Designing a nanobody against a polymerase beta nucleotidyltransferase domain

The surface this nanobody covers is one face of a helix, together with a neighbouring strand and loop. It belongs to a polymerase beta nucleotidyltransferase domain-containing protein from the Terrabacteria group. Nothing here is measured in the laboratory; all structures and effects on binding are computed.

Target sequence: MKYNLPDRILREIVSFAKEHSITKIILFGSRARGMNTERSDIDIAVYGGDFDGFYWDVKEKTHSLLMFDIVQADVSISDELKEEIEKDGVVIYEKA

Starting nanobody: QVQLVESGGGLVQAGGSLRLSCTASGRGFIISSIAWFRQAPGKERDRVSAIIWSGGSAWYHDSVKGRFTISRDNAKNTVYLQMNSLKPEDTAVYYCAALVFFPDRPGRGQIYWGQGTQVTVSS

Predicted complex (target, then binder):
Amino acid sequence: MKYNLPDRILREIVSFAKEHSITKIILFGSRARGMNTERSDIDIAVYGGDFDGFYWDVKEKTHSLLMFDIVQADVSISDELKEEIEKDGVVIYEKA
Amino acid sequence: QVQLVESGGGLVQAGGSLRLSCTASGRGFIISSIAWFRQAPGKERDRVSAIIWSGGSAWYHDSVKGRFTISRDNAKNTVYLQMNSLKPEDTAVYYCAALVFFPDRPGRGQIYWGQGTQVTVSS
């Protein structure tokens, strides 16, 4: 794997993304850089689709004790956050 | 800070109706959506319904479609859940939750939860 995200978590995220017509998801933060601990937050930037539906599904239904930091990245976000996503981000889902 | 207050719970006979309310208060937040969850003893908390604040688009769990209706009053920052044709299986603590954004942190949503209101449906 190019990044430190458990396979079950990835599959759940992709399933929710498909259900909500999300166009792209980028993992960022310590897990994308390979500097995470096992208990580090999961930081994802989410583009397009039904963001709220995706957000509620992730918060309600993922089988994880880990915290998710979910950013709606197709709205205005800070320059610092945008730069972090662009520099270190790893695309984990993209709609064909 | 955002505070959510539920009201309208109670005891009702099967086949009856209740209307739950959830009012959001505080400063400097923008509501993105509000959802109703319920949790029966020994069960996981499940999302029952949700409403997108902009435009009022609604979602319902299959177990409540046709019986429950979610609506909003933008002027009061209030969401309602009209629950009709209630069944004993609907017995639970009902929670409202809001996905909000703050203008100084665009794109970063936060969830705030209410305290819960008991709904009991007797046979």

Numbering is sequential along each chain and follows no antibody scheme. At the start, binder S32 and S33 in CDR1 hydrogen-bond to target D52, while framework R47 forms salt bridges with target D57 and E60. Binder A35, F37, R47, A97, L99 and I111 gather around target W56, and CDR3 extends to the strand running from target D69 to Q72.

Every replacement is in the binder. Each variant is made from, and compared with, the working design, meaning the best one so far.

Is the L99->K/F101->L variant predicted to bind the target more strongly?

Result: No, it appears to bind far more weakly, and it is set aside. In CDR3, L99 lies against target D52, Y55 and W56, and F101 against target F51. The variant cannot be placed reliably, so its contacts are unknown. A charge among aromatic rings could be costly, as could losing the phenylalanine ring, but the effects cannot be separated.

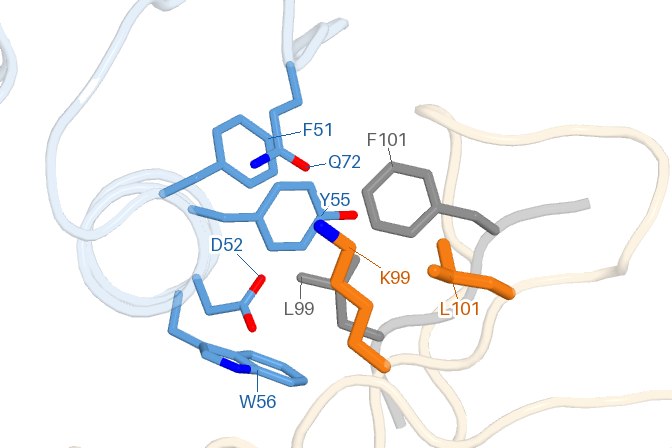
L99->K/F101->L near target F51, D52, Y55, W56 and Q72, with old side chains gray, new ones orange and target residues blue. These views use one predicted model apiece and draw its polar contacts as dashes; only those that persist from model to model count as bonds in the text.

Does R108->W/I111->M compromise recognition of the target?

Result: No, predicted recognition improves, and this becomes the working design. In CDR3, R108 forms a salt bridge with target D69 and touches V71. Tryptophan gives up the bridge but covers target F28, D69, V71 and L81, a mostly nonpolar patch that plausibly suits a broad ring. M111 keeps the isoleucine's contacts with target Y55, W56 and K59 and adds a backbone hydrogen bond to Y55.

Nearby, binder G109 trades its own bond to Y55 for backbone pairing with target I70. Binder L99 now reaches target F51, and F101 reaches target Q72. The two replacements share the credit.

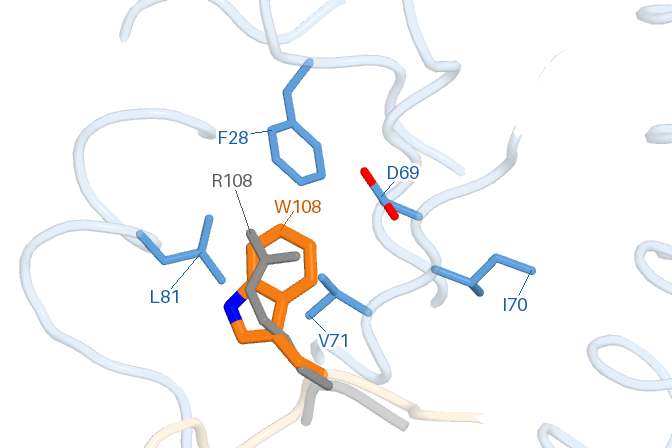
R108->W beside target F28, D69, I70, V71 and L81.

True or false: relative to the working design, would S32->L/P106->F/G109->R be expected to favor binding?

Result: False; it would strongly disfavor predicted binding, and it is dropped. Binder S32 hydrogen-bonds to target D52, P106 in CDR3 rests on target I77, and G109 pairs with the target strand. No dependable arrangement emerges for the variant. Leucine cannot supply the serine's hydroxyl, and either larger CDR3 residue might disturb the loop.

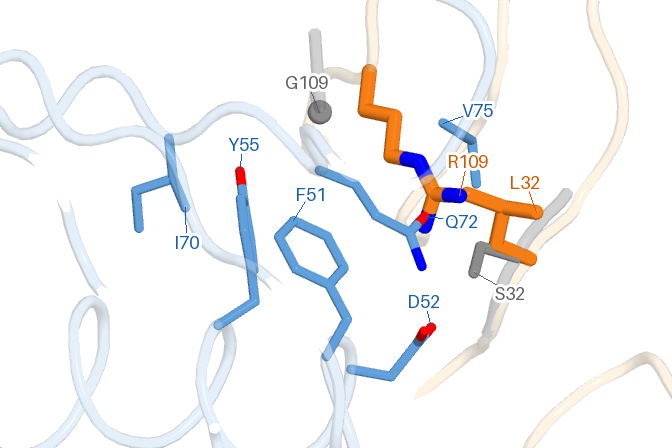
G109->R and S32->L, laid onto the earlier design's pose, with target F51, D52, Y55, I70, Q72 and V75.

What is P103->Y predicted to do to binding?

Result: It enhances predicted binding and joins the working design. Neither proline nor tyrosine at this CDR3 position touches the target consistently, so contacts do not explain the gain. Removing proline's backbone constraint may let the loop settle more favorably.

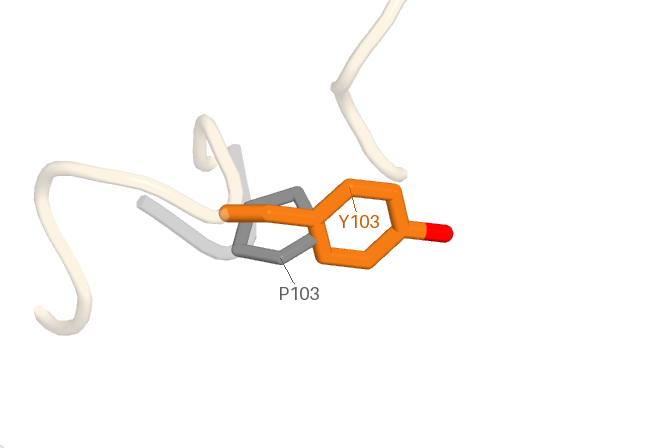
P103->Y, with no target residue close enough to be drawn.

Is L99->M a good idea or a bad idea for binding?

Result: A bad idea by prediction; modelled binding drops sharply, and L99 stays. Methionine meets the same target residues as leucine, F51, D52, Y55 and W56, so no lost partner accounts for the drop. Leucine's compact, branched shape may fit this spot better than a longer, more flexible chain.

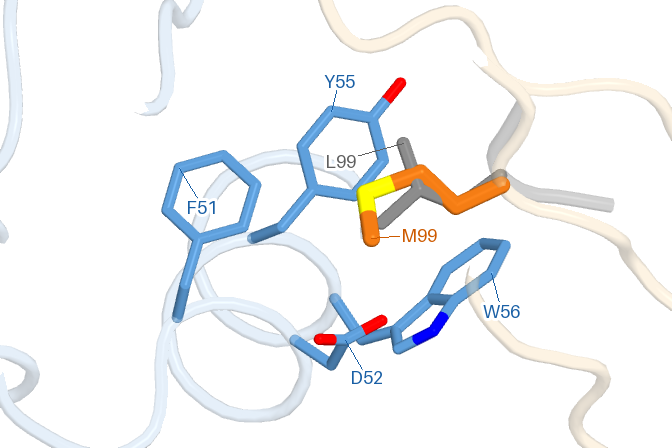
L99->M among target F51, D52, Y55 and W56.

Is predicted binding worse or better with F101->M?

Result: Worse, so F101 is retained. Both side chains touch target F51 and Q72. A flat, rigid ring probably sits against the target's phenylalanine and the glutamine's amide better than methionine does, although both residues are nonpolar.

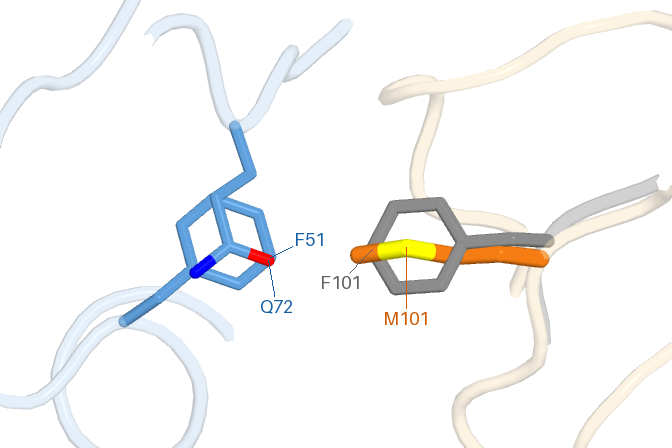
F101->M next to target F51 and Q72.

Is the I30->T/F102->L/D104->S variant predicted to bind the target more strongly?

Result: Yes, it appears to bind more strongly, and all three replacements enter the working design. Position 30 in CDR1 and positions 102 and 104 in CDR3 make no lasting target contact before or after, so the cause is unclear. Losing the aspartate's charge might help against an acidic target surface, but no variant tests that alone.

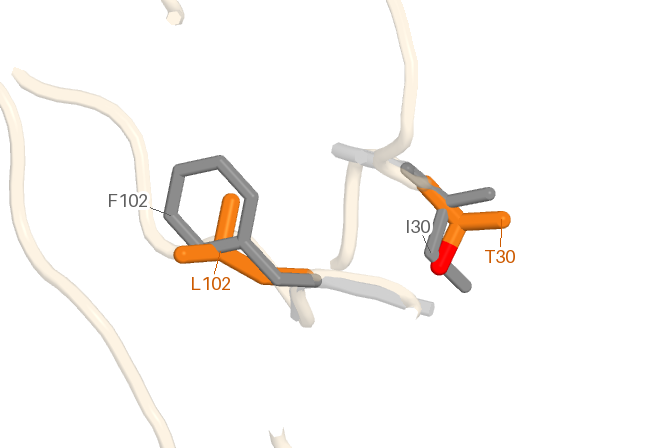
I30->T and F102->L, with no target residue near enough to be shown.

Does S32->A/A97->G compromise recognition of the target?

Result: Yes, predicted recognition is severely compromised, and neither replacement is kept. Alanine lacks the hydroxyl that binder S32 offers target D52. Glycine lacks the methyl group that A97, at the base of CDR3, sets against target W56. The modelled complex becomes uncertain, and either small deletion could be responsible.

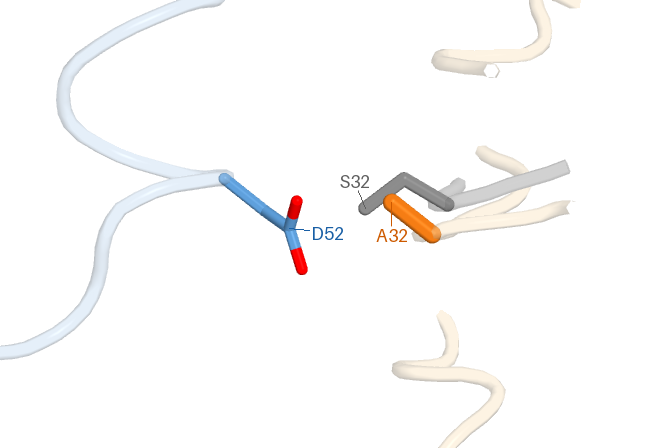
S32->A beside target D52.

True or false: would S32->H/I52->N/P106->H be expected to favor binding over the working design?

Result: False; it would heavily disfavor predicted binding, and the working design stands. Binder S32 and the CDR2 residue I52 both meet target D52, while P106 now only grazes target S76, I77 and L81. The variant finds no convincing position on the target. Histidine and asparagine can form hydrogen bonds, but their shapes may not fit around D52. The part played by P106->H is unknown.

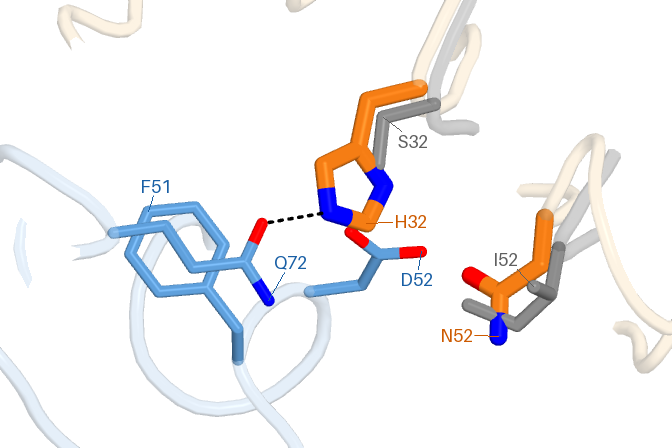
S32->H and I52->N with target F51, D52 and Q72.

What is W108->R/Q110->F predicted to do to binding?

Result: It greatly impairs predicted binding and is discarded. Arginine restores the salt bridge with target D69 and still touches L81, but loses the tryptophan's contacts with target F28 and V71. At CDR3 position 110, glutamine and phenylalanine both just brush target Y55. This suggests that covering the nonpolar patch is worth more than pairing charges, though F110 may contribute to the loss.

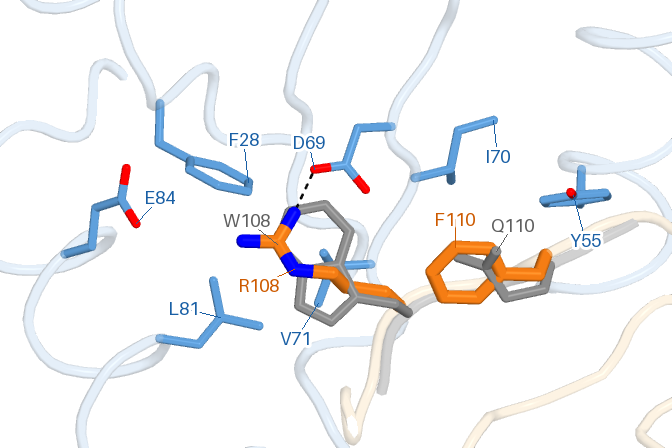
W108->R/Q110->F with target F28, Y55, D69, I70, V71, L81 and E84.

Is G55->S/L99->A a good idea or a bad idea for binding?

Result: A bad idea in the model; predicted binding falls steeply, and the pair is left behind. Binder G55 in CDR2 has no regular target partner, whereas L99 nestles among target F51, D52, Y55 and W56. The variant's placement is too uncertain to read contacts from. Alanine probably leaves a gap, although an effect of serine on CDR2 cannot be excluded.

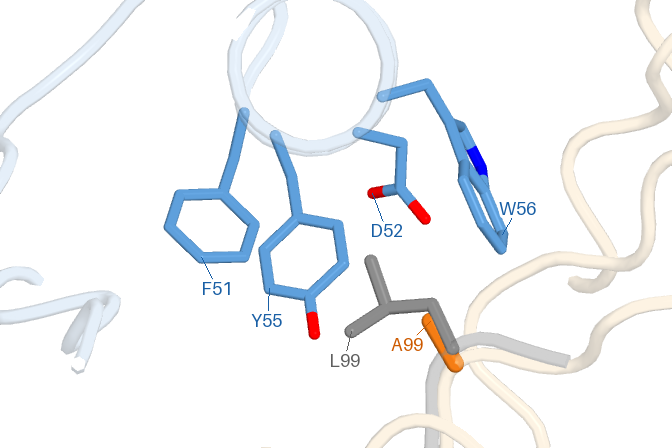
L99->A, laid onto the earlier design's pose, with target F51, D52, Y55 and W56.

Is predicted binding worse or better with Q110->T?

Result: Neither; it is about unchanged, and the working design keeps Q110. Threonine, like glutamine, makes only glancing contact with target Y55. The interface seems to ask little of this side chain, at least between these two polar choices.

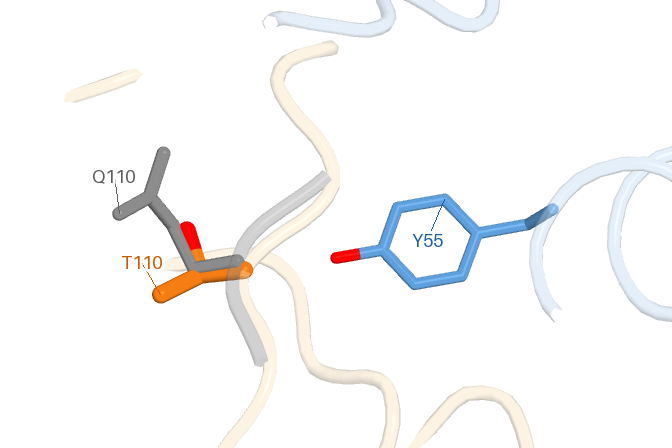
Q110->T near target Y55.

Is the F101->L/P106->L/W108->R variant predicted to bind the target more strongly?

Result: No, it appears to bind much more weakly and is not adopted. It removes the ring against target F51 and Q72, the ring over target F28, D69, V71 and L81, and a proline at the interface's edge. No trustworthy complex is obtained. Losing both aromatic anchors is a plausible cause, consistent with the earlier variants at 101 and 108.

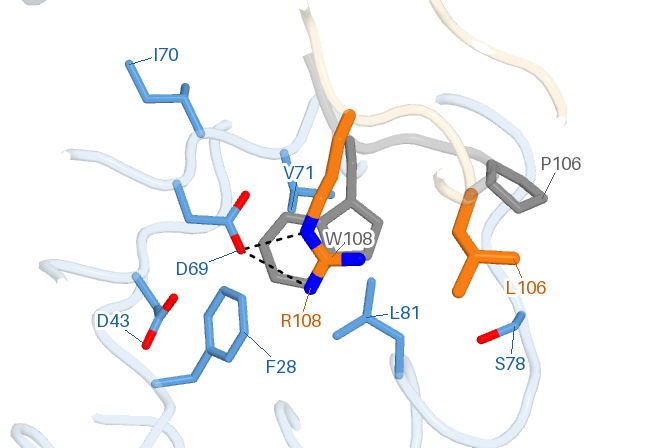
W108->R and P106->L with target F28, D43, D69, I70, V71, S78 and L81.

Does F101->Y/G109->Y compromise recognition of the target?

Result: Yes, predicted recognition is badly compromised, so F101 and G109 remain. Tyrosine adds a hydroxyl to the ring touching target F51 and Q72. At 109 it puts a bulky side chain where glycine's backbone pairs with target I70. The model cannot settle on a binding position. Crowding is a reasonable guess, but this pair does not show whether Y101 alone would be tolerated.

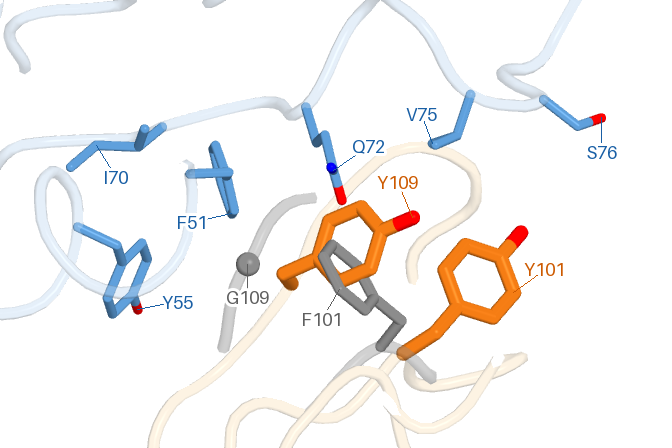
G109->Y and F101->Y with target F51, Y55, I70, Q72, V75 and S76.

True or false: relative to the working design, would L99->F be expected to favor binding?

Result: False; it would markedly disfavor predicted binding, and leucine is kept. With this single replacement, a well-defined fit against target F51, D52, Y55 and W56 gives way to an uncertain placement. The ring is probably too bulky. Taken with the methionine variant, this suggests that the site selects for shape as well as nonpolar character.

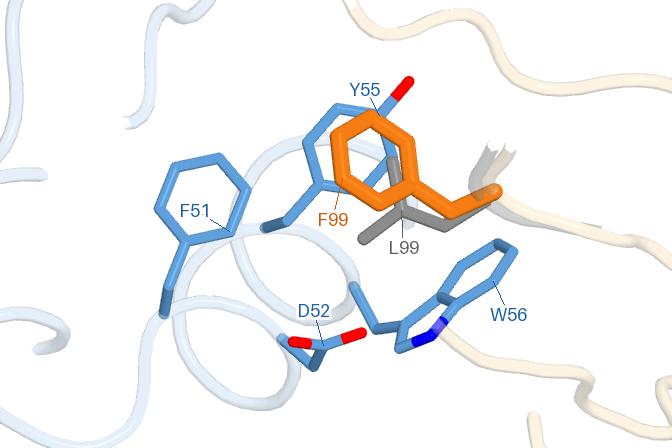
L99->F, laid onto the earlier design's pose, among target F51, D52, Y55 and W56.

What is G109->F/M111->D predicted to do to binding?

Result: It substantially impairs predicted binding and is not carried forward. F109 touches target F51 and Q72, but the backbone pairing with target I70 disappears. D111 keeps contact with target Y55 and W56, adds a further hydrogen bond to Y55, and forms a salt bridge with target K59.

Elsewhere, binder R45 and W113 gain contacts with target E60, and binder D46 no longer sits near that like charge. However, binder A35 leaves target W56, and R47 loses its backbone hydrogen bond to E60. The binder seems to shift, and the new contacts may not repay the lost strand pairing or the cost of a charge beside aromatic rings.

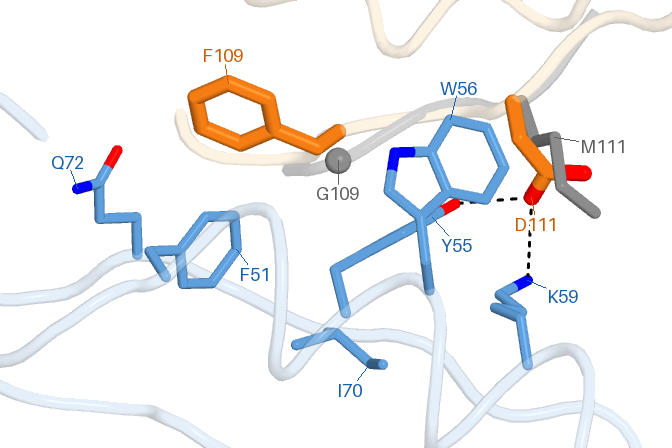
M111->D and G109->F with target F51, Y55, W56, K59, I70 and Q72.

The best design overall carries I30->T/F102->L/P103->Y/D104->S/R108->W/I111->M. Its modelled interface is confident, and its predicted binding is far better than that of the starting nanobody.

Final sequence: QVQLVESGGGLVQAGGSLRLSCTASGRGFTISSIAWFRQAPGKERDRVSAIIWSGGSAWYHDSVKGRFTISRDNAKNTVYLQMNSLKPEDTAVYYCAALVFLYSRPGWGQMYWGQGTQVTVSS

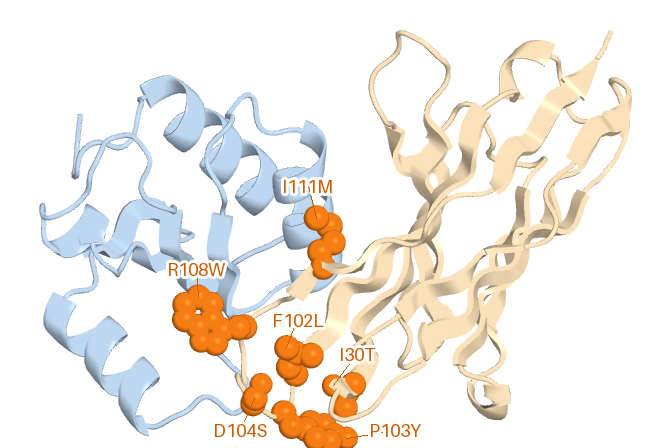
The whole final complex, with the target pale blue, the binder pale orange and side chains that differ from the start as orange spheres.

On the target helix, the predictions favor a close nonpolar fit around F51, Y55 and W56. The clearest preferences are leucine at binder 99 and phenylalanine at 101, supported by A35, F37, A97 and M111. Binder S32 and S33 offer small hydroxyl side chains to target D52, and R47 supplies positive charge for target D57 and E60, though S33 and R47 are never varied.

Along the target strand, the predictions favor tryptophan at binder 108 over target F28, V71 and L81, with glycines at 107 and 109 pairing with the backbone of target Q72 and I70. Binder positions 30 and 102 to 104 offer room for gains without direct contact.

The predictions disfavor reshaping L99 or swapping F101 for methionine. On evidence from combined replacements only, they also disfavor replacing S32, adding bulk at 109, and trading nonpolar contact for a salt bridge at 108 or 111.